# Fitting a nanobody to a Schistosoma fibronectin type-III domain

The binder covers an isoleucine-rich strand, its neighbouring strands and a proline-rich loop on a fibronectin type-III domain-containing protein from Schistosoma. A few charged side chains border this largely hydrophobic patch.

Target sequence: VKPPECSKPTAPSTPVNIKIIIIPPESPSSKSKLHITWQQPDDIPVTNFYIELKPSNSKTWQDVSADFTITEPDAILPTDNLQEFVSYEFRVIAENEAGKSLPSIPSNSIELGRYDQRKVMIGLNKSEFRGCLSIM

Starting nanobody: QVQLVEYGGGSVQAGGYLRLSCVASGSISSIYWMGWYRQAPGKERELVASIFRNGKTDYADSVKGRFTISRDNAKNTVYLQMNSLKPEDTAVYYCAAVGEEPGGIVYWGQGTQVTVSS

Structure prediction before any mutation:
């Protein structure tokens, strides 16, 4: 039996199972978005999350969530500042009043690609669509 | 291989309603995100409504309060309830889906015509 959470301040556990899915653009003139999800392995309260990214061949992580609050284990990220055909990795950090977790194990690499409008117009549902991401 | 088939298109008077459905079939293990797009003559295709597997939804401003997207995971089906239809809603409506694979492959249906007359 565990005590009430407010009487034993413990920093959150490290997030696990980072998953990234590319969501198609709203229109041909707009950019795709990323939906990133993760899990907390226990019930320790979390007040907010941070998401960092880096190009796969870089050592420097950049916080890409500084301008908004993330309180659920998912986020939708814009891709306006990401370069097409560059591989990126993501990681997540959880925080509560007791402190921050360690960063998660990085996600798999993802790479943005160009949208192929001809597949959309002719309905080639049987072939792969090279829209917002090339398969790496 | 995944196939998407749209149903429910047709002609209706302004102020009326239609319900579109999109049925997914094939060997996709899980559909993560589904959306309805539309393309009117002379315009770009635009996202109208979308829904994640967990039920989270989003709508274009032009249809908020009039259209409702929902899904039935047991039937691999997504619905678009279209109320208070206007002539400017006239378009070919397309269903799109993304699976759980990180590759970003988007599956598209062939489209269904919706015509709203004044």
């Amino acid at each position: 039996v565990k005590p009430p959470e407010c009487s034993k301040p413990t920093a959150p556990s490290t997030p696990v199972n980072i998953k990234i899915i590319i969501i198609p653009p709203e229109s041909p003139s707009s950019k795709s978005k990323l939906h990133i999800t993760w899990q907390q392995p226990d019930d320790i309260p979390v007040t907010n999350f941070y998401i960092e990214l880096k190009p796969s061949n870089s050592k420097t992580w950049q916080d890409v969530s500084a301008d908004f609050t993330i309180t659920e284990p998912d986020a939708i990220l814009p891709t306006d500042n990401l370069q097409e055909f560059v591989s990126y990795e993501f990681r997540v950090i959880a925080e509560n009043e007791a402190g921050k977790s360690l960063p998660s194990i990085p996600s798999n690499s993802i790479e943005l690609g160009r949208y192929d409008q001809r597949k959309v117009m002719i309905g080639l549902n049987k072939s792969e669509f090279r829209g917002c991401l090339s398969i790496m | 291989q995944v196939q998407l088939v749209e149903y429910g298109g047709g002609s209706v008077q302004a102020g009326g309603y239609l319900r579109l459905s999109c049925v997914a079939s094939g060997s996709i293990s899980s559909i993560y995100w589904m959306g309805w797009y539309r393309q009117a003559p002379g315009k770009e295709r635009e996202l109208v409504a979308s829904i994640f597997r967990n039920g989270k939804t989003d709508y274009a401003d032009s249809v908020k309060g009039r259209f409702t997207i929902s899904r039935d995971n047991a039937k691999n089906t997504v619905y678009l309830q279209m109320n208070s239809l206007k002539p400017e809603d006239t378009a070919v409506y397309y269903c799109a889906a993304v699976g759980e694979e990180p590759g970003g492959i988007v599956y598209w249906g062939q489209g269904t015509q919706v015509t709203v007359s004044s």

All structures and binding effects here are computed, so treat them as informed guesses rather than measurements. Numbering runs sequentially along each chain, without an antibody scheme. Each candidate is made from the best design so far and compared with it.

## The binder loops over the isoleucine strand

Problem: Binder Val98, in CDR3, rests on target Pro24, and Gly99 grazes target Ile21. Is the V98W/G99V variant predicted to bind more strongly?

Solution: No, it appears to bind far more weakly, and no reliable pose emerges. The added bulk may not fit against the strand, though either change could be responsible.

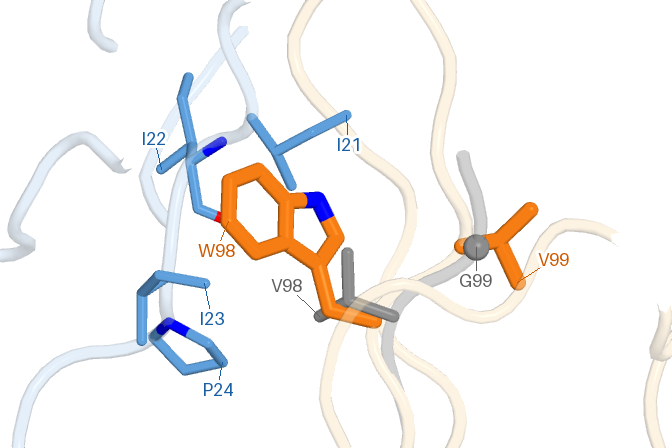
V98W/G99V laid onto the earlier pose near target Ile21 and Pro24, with old side chains gray, new ones orange and target residues blue. These views use one predicted model apiece and draw its polar contacts as dashes; only those that persist from model to model count as bonds in the text.

Problem: Binder Phe52, in CDR2, lies against target Ile23, His35 and Ile76, while Gly103 has no steady contact. What is the predicted binding outcome of F52H/G103H?

Solution: A large reduction, with no trustworthy placement of the binder. Polar histidine may suit the isoleucines poorly, but its effect cannot be separated from the change at 103.

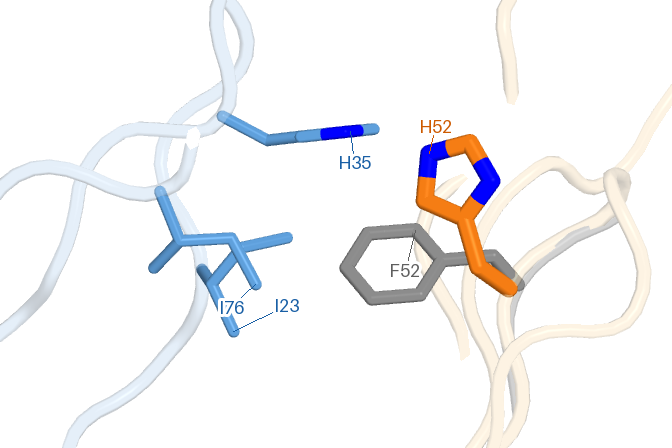
F52H laid onto the earlier pose, with target Ile23, His35 and Ile76.

Problem: Binder Gly104 brushes target Ile22, and Ile105 makes no lasting contact. Is predicted binding impaired by G104T/I105R?

Solution: Yes, it is impaired. The pose moves and Thr104 settles against target Ile22, while Arg105 finds no partner. The contacts do not explain the loss, so the starting design stays.

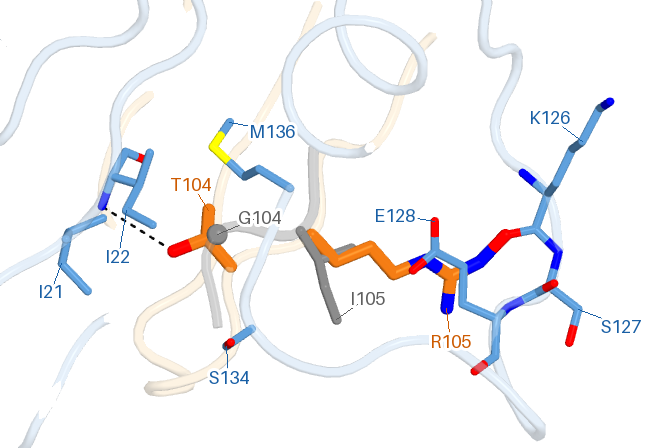
G104T/I105R with target residues including Ile21 and Ile22.

Problem: Binder Tyr32, in CDR1, touches target Ile21 and His35 and hydrogen-bonds to the histidine. Tyr107 has no steady contact. Is Y32D/Y107F predicted to bind more strongly?

Solution: Yes, it appears to, and both changes are carried forward. Asp32 keeps only target Ile21, and Phe107 remains unengaged. In a shifted pose, binder Asn54 hydrogen-bonds to target Asp74, Val98 reaches target Ile21, and Val106 meets target Gln117. The gain plausibly comes from this reseating, though neither change can be credited alone.

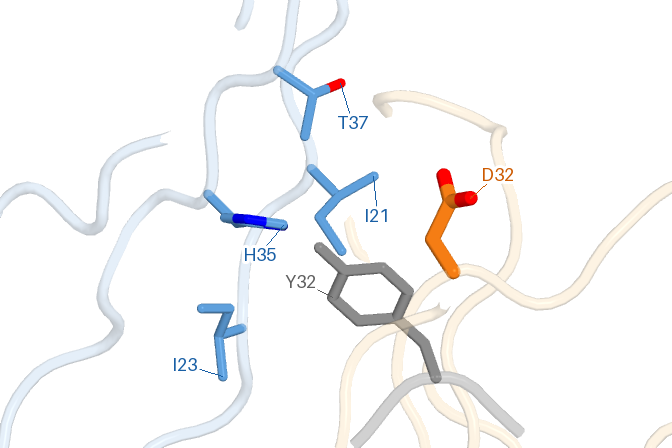
Y32D with target Ile21, Ile23, His35 and Thr37.

## The CDR2 patch and the flanks of CDR3

Problem: Binder Phe52 still covers target Ile23, His35 and Ile76. What does F52V do to predicted binding?

Solution: There is no meaningful shift, and the change is not kept. Val52 retains only target His35, and the pose moves. Binder Asp32 gains packing and a hydrogen bond with His35, and Lys56 presses against target Asp74. Binder Arg45 and Val106 lose target Met121 and Gln117, respectively. Gains and losses seem to cancel, suggesting that the aromatic ring is dispensable.

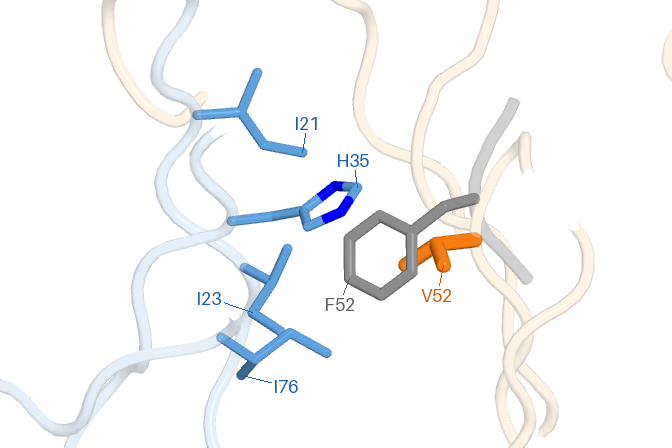
F52V with target Ile21, Ile23, His35 and Ile76.

Problem: Binder Val98 sits against target Ile21 and Pro24, while Gly103 skims target Ile22 and Tyr115. Does V98F/G103W impair predicted binding?

Solution: Yes, severely, and the pose becomes uncertain. Large rings may crowd CDR3 against the target, at either position or both.

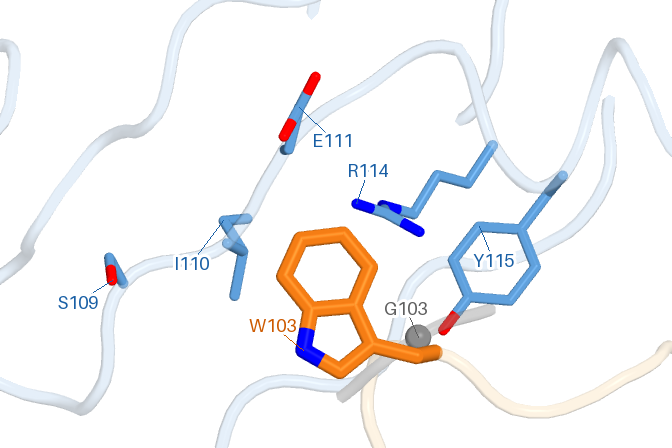
G103W with target residues including Ile110, Arg114 and Tyr115.

Problem: Binder Val98 contacts target Ile21 and Pro24, and Phe107 has no stable partner. Is V98L/F107T predicted to bind more strongly?

Solution: No, it appears weaker. Leu98 keeps target Ile21 but loses Pro24, and Thr107 stays unengaged. The pose shifts, and binder Glu100 loses its salt bridge to target Lys19. The longer leucine may displace the loop, although the change at 107 could contribute.

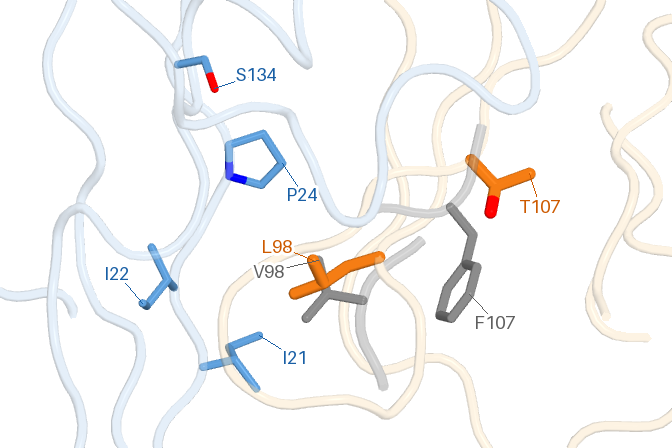
V98L/F107T with target Ile21, Ile22 and Pro24.

Problem: Binder Lys56 forms a salt bridge with target Asp74, and Val106 nestles against target Pro24 and Gln117. What is the expected binding outcome of K56E/V106A?

Solution: A large reduction. Glu56 puts a negative charge beside target Asp74, binder Asn54 loses its hydrogen bond there, and Ala106 keeps only target Pro24. In the shifted pose, binder Tyr37 touches target Glu26 and Gly103 makes a backbone hydrogen bond with target Ile20. These gains probably cannot offset the repulsion and lost packing.

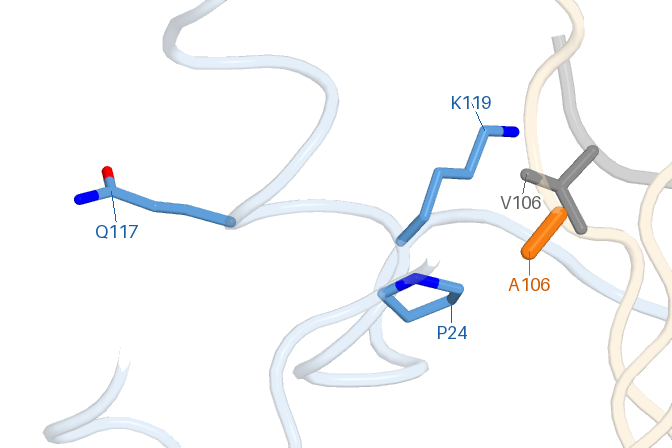
V106A with target Pro24, Gln117 and Lys119.

## CDR1 and CDR3 between Lys19 and Pro24 of the target

Problem: Binder Trp33 covers target Ile23 and Pro24, and Val98 touches target Ile21 and Pro24. Is modelled binding impaired by W33M/V98Y?

Solution: Yes, heavily, with no dependable pose. Removing one ring and adding another nearby apparently fails to rebuild the fit around target Pro24.

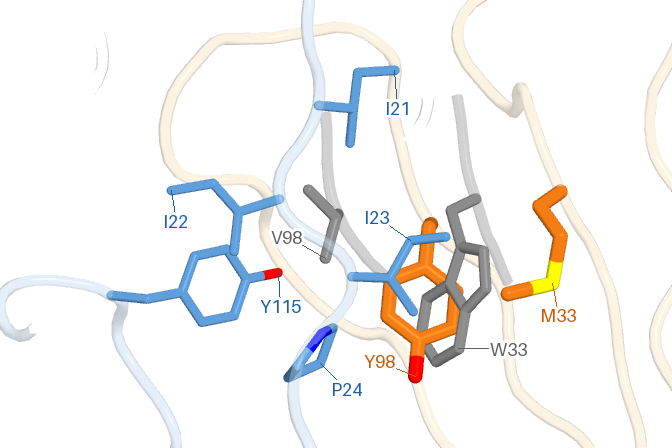
W33M/V98Y with target residues including Ile21, Ile23 and Pro24.

Problem: Binder Asp32 leans on target Ile21, and Trp33 on target Ile23 and Pro24. Is D32V/W33L predicted to bind more strongly?

Solution: No, it appears much weaker, and the binder has no convincing placement. Both new residues are hydrophobic, so hydrophobicity alone seems insufficient here. Either change could be the cause.

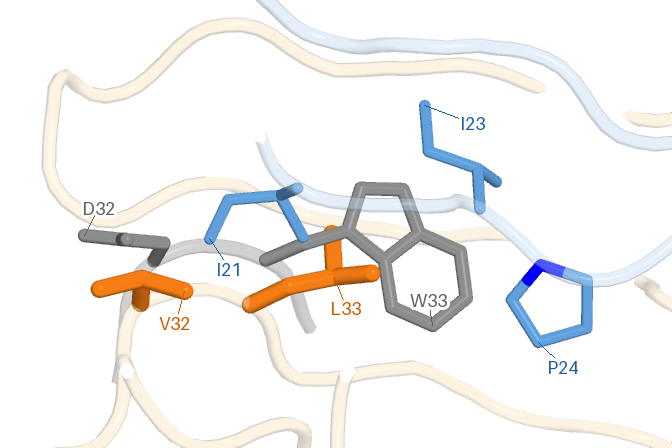
D32V/W33L with target Ile21, Ile23 and Pro24.

Problem: Binder Glu100 pairs with target Lys19, while Gly104 lightly touches target Ile22, Tyr115 and Gln117. What is the predicted binding outcome of E100K/G104K?

Solution: A steep reduction, without a reliable pose. Lys100 would repel the target lysine that glutamate attracts, and a long side chain at 104 may not fit. These effects are not separated.

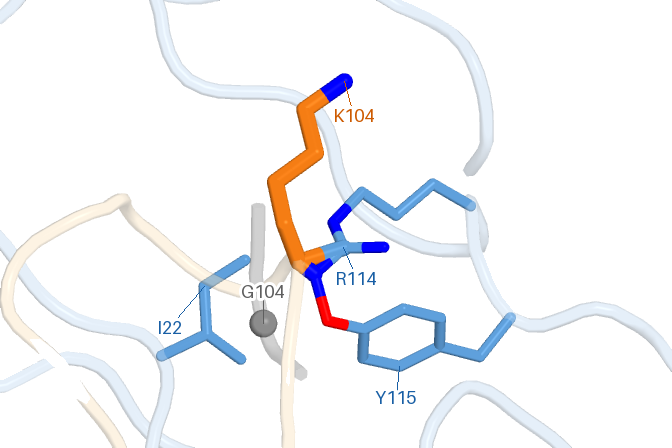
G104K with target Ile22, Arg114 and Tyr115.

Problem: Binder Trp33 spans target Ile23 and Pro24. Does W33I alone impair predicted binding?

Solution: Yes, greatly, and no credible pose remains. This single change isolates the importance of the tryptophan. Its broad, flat ring probably covers the patch in a way that isoleucine cannot, which also fits the methionine and leucine candidates.

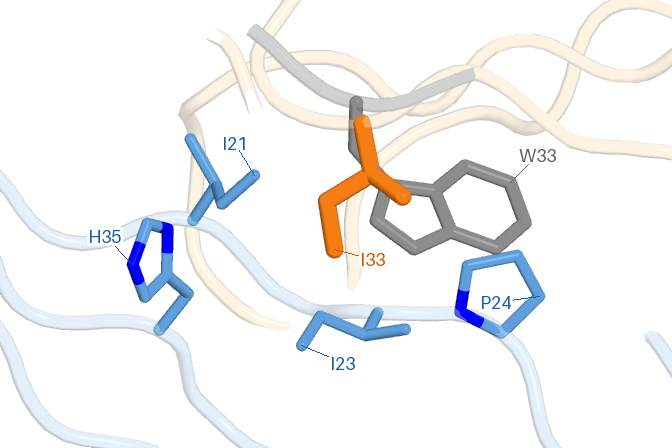
W33I laid onto the earlier pose, with target Ile21, Ile23, Pro24 and His35.

## CDR3 between the strand and the helix

Problem: Binder Gly103 makes only glancing contact with target Ile22 and Tyr115. Is G103P predicted to bind more strongly?

Solution: Yes, it appears stronger and becomes the best design so far. Pro103 fits against target Ile21 and Ile110 and makes a backbone-to-backbone hydrogen bond with target Ile22. As the pose adjusts, binder Pro102 meets target Tyr115 and Asp32 hydrogen-bonds to target His35. Proline probably stiffens the loop in a useful shape while adding a compact hydrophobic surface.

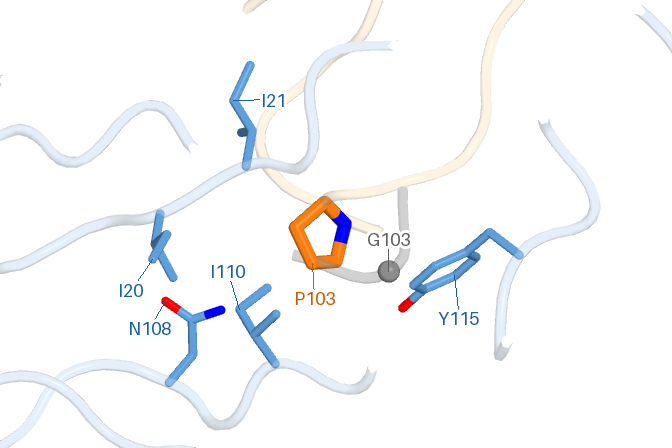
G103P, with the old binder laid onto the new pose near target Ile21, Ile110 and Tyr115.

Problem: Binder Val98 remains against target Ile21 and Pro24. What does V98M do to predicted binding?

Solution: It causes a large reduction. Met98 keeps those contacts and adds target Ile22, but the pose shifts. Binder Pro102 loses target Tyr115, and Pro103 loses target Ile21 and its backbone bond to Ile22. The longer side chain likely pushes the loop away, consistent with every other enlargement tried at 98.

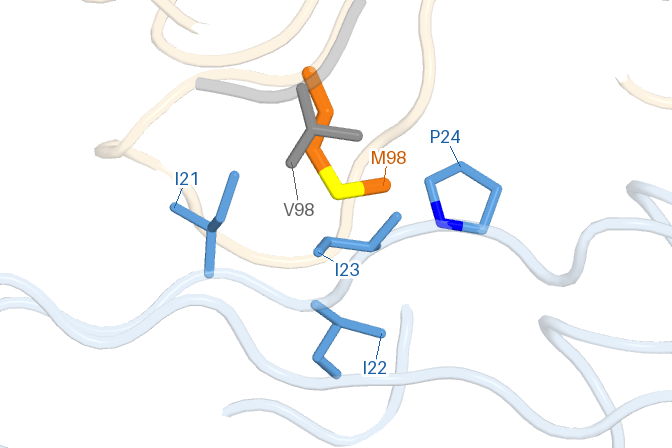
V98M with target Ile21, Ile22, Ile23 and Pro24.

Problem: Binder Val106 lies between target Pro24 and Gln117. Is predicted binding impaired by V106Y?

Solution: Yes, badly. Tyr106 touches target Ile22, Ile23 and Pro24 and hydrogen-bonds to the Ile22 backbone. However, binder Glu100 loses its packing against target Lys19, Pro103 loses target Ile21, and Gly104 loses a backbone hydrogen bond to target Gln117. The ring seems to win its contacts at the expense of the surrounding loop.

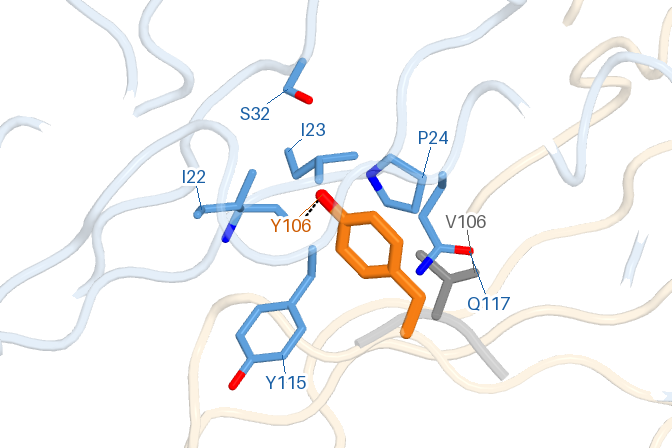
V106Y with target residues including Ile22, Pro24 and Gln117.

## The CDR2 patch and the CDR3 tip

Problem: Binder Phe52 contacts target Ile23, His35 and Ile76. Pro103 touches target Ile21 and Ile110 and bonds to the Ile22 backbone. Is F52R/P103A predicted to bind more strongly?

Solution: No, it appears far weaker. The pose shifts, and Arg52 trades target Ile23 for a salt bridge with target Asp74. Binder Asp58 also escapes the like charge of target Glu26. Ala103 keeps the backbone bond but loses the packing. Better charge pairing apparently cannot make up for losing proline, placing arginine on a hydrophobic patch, or both.

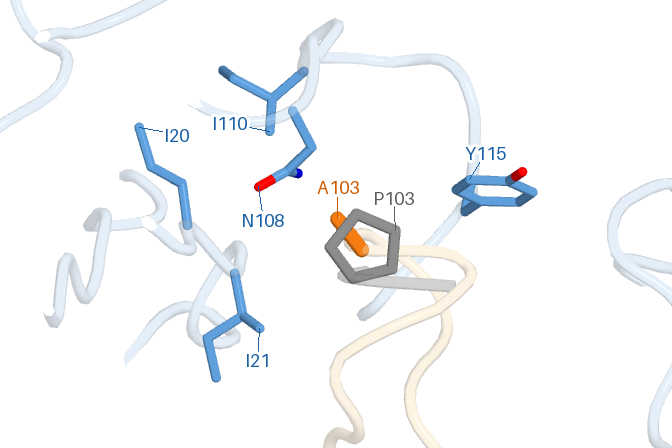
P103A with target residues including Ile21, Ile110 and Tyr115.

Problem: Binder Phe52 sits over target Ile23, His35 and Ile76, and Ile105 now rests against target Tyr115. What is the predicted binding outcome of F52L/I105Q?

Solution: An improvement, and both changes are kept. Leu52 holds target His35 and Ile76 but releases Ile23, Gln105 only grazes target Tyr115, and binder Asp32 gains packing against His35. Leucine may leave CDR1 more room, and glutamine may suit an exposed site, but the contacts explain the gain only partly and neither change is isolated.

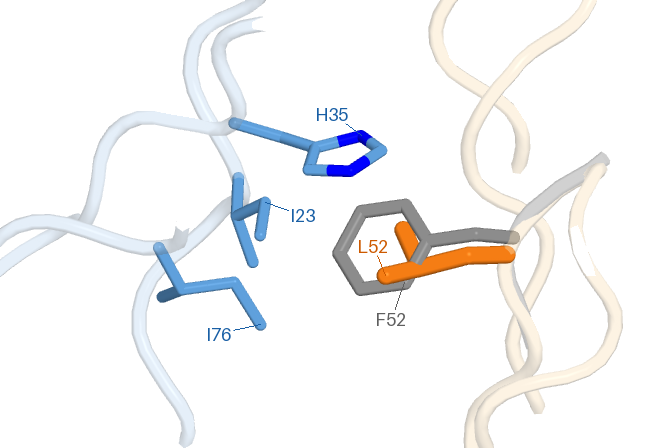
F52L with target Ile23, His35 and Ile76.

## What this surface asks of a binder

The best design overall carries Y32D/F52L/G103P/I105Q/Y107F. It is predicted to bind far better than the start, with a confidently modelled interface.

Final nanobody: QVQLVEYGGGSVQAGGYLRLSCVASGSISSIDWMGWYRQAPGKERELVASILRNGKTDYADSVKGRFTISRDNAKNTVYLQMNSLKPEDTAVYYCAAVGEEPPGQVFWGQGTQVTVSS

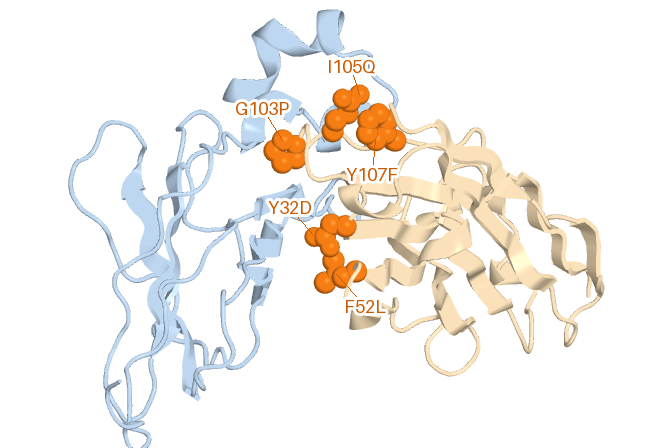
The whole final complex, with the target pale blue, the binder pale orange and side chains that differ from the start as orange spheres.

The predictions favor a close hydrophobic fit along target Ile21 to Pro24. On the binder, that means a broad tryptophan at 33, compact valines at 98 and 106, and proline at 103, where the backbone pairs with target Ile22. Binder Pro102 and Gly104 extend the interface to target Tyr115 and Gln117.

Around this core, the favored design has leucine at 52 against target His35 and Ile76, and a small polar Asp32 bonding to His35, though both arrived in paired changes. Binder Glu100 complements target Lys19, Lys56 pairs with target Glu72 and Asp74, and Asn54 bonds to Asp74. Framework residues, including binder Tyr37 and Leu47, hold the backbone of the target's proline-rich loop.

The predictions argue against replacing binder Trp33 with an aliphatic residue, enlarging Val98 or putting a large ring at 106. Charge reversals at 56 and 100 also look unfavorable, though neither is tested alone. A side chain that gains contacts can still weaken predicted binding if its neighbours lose theirs.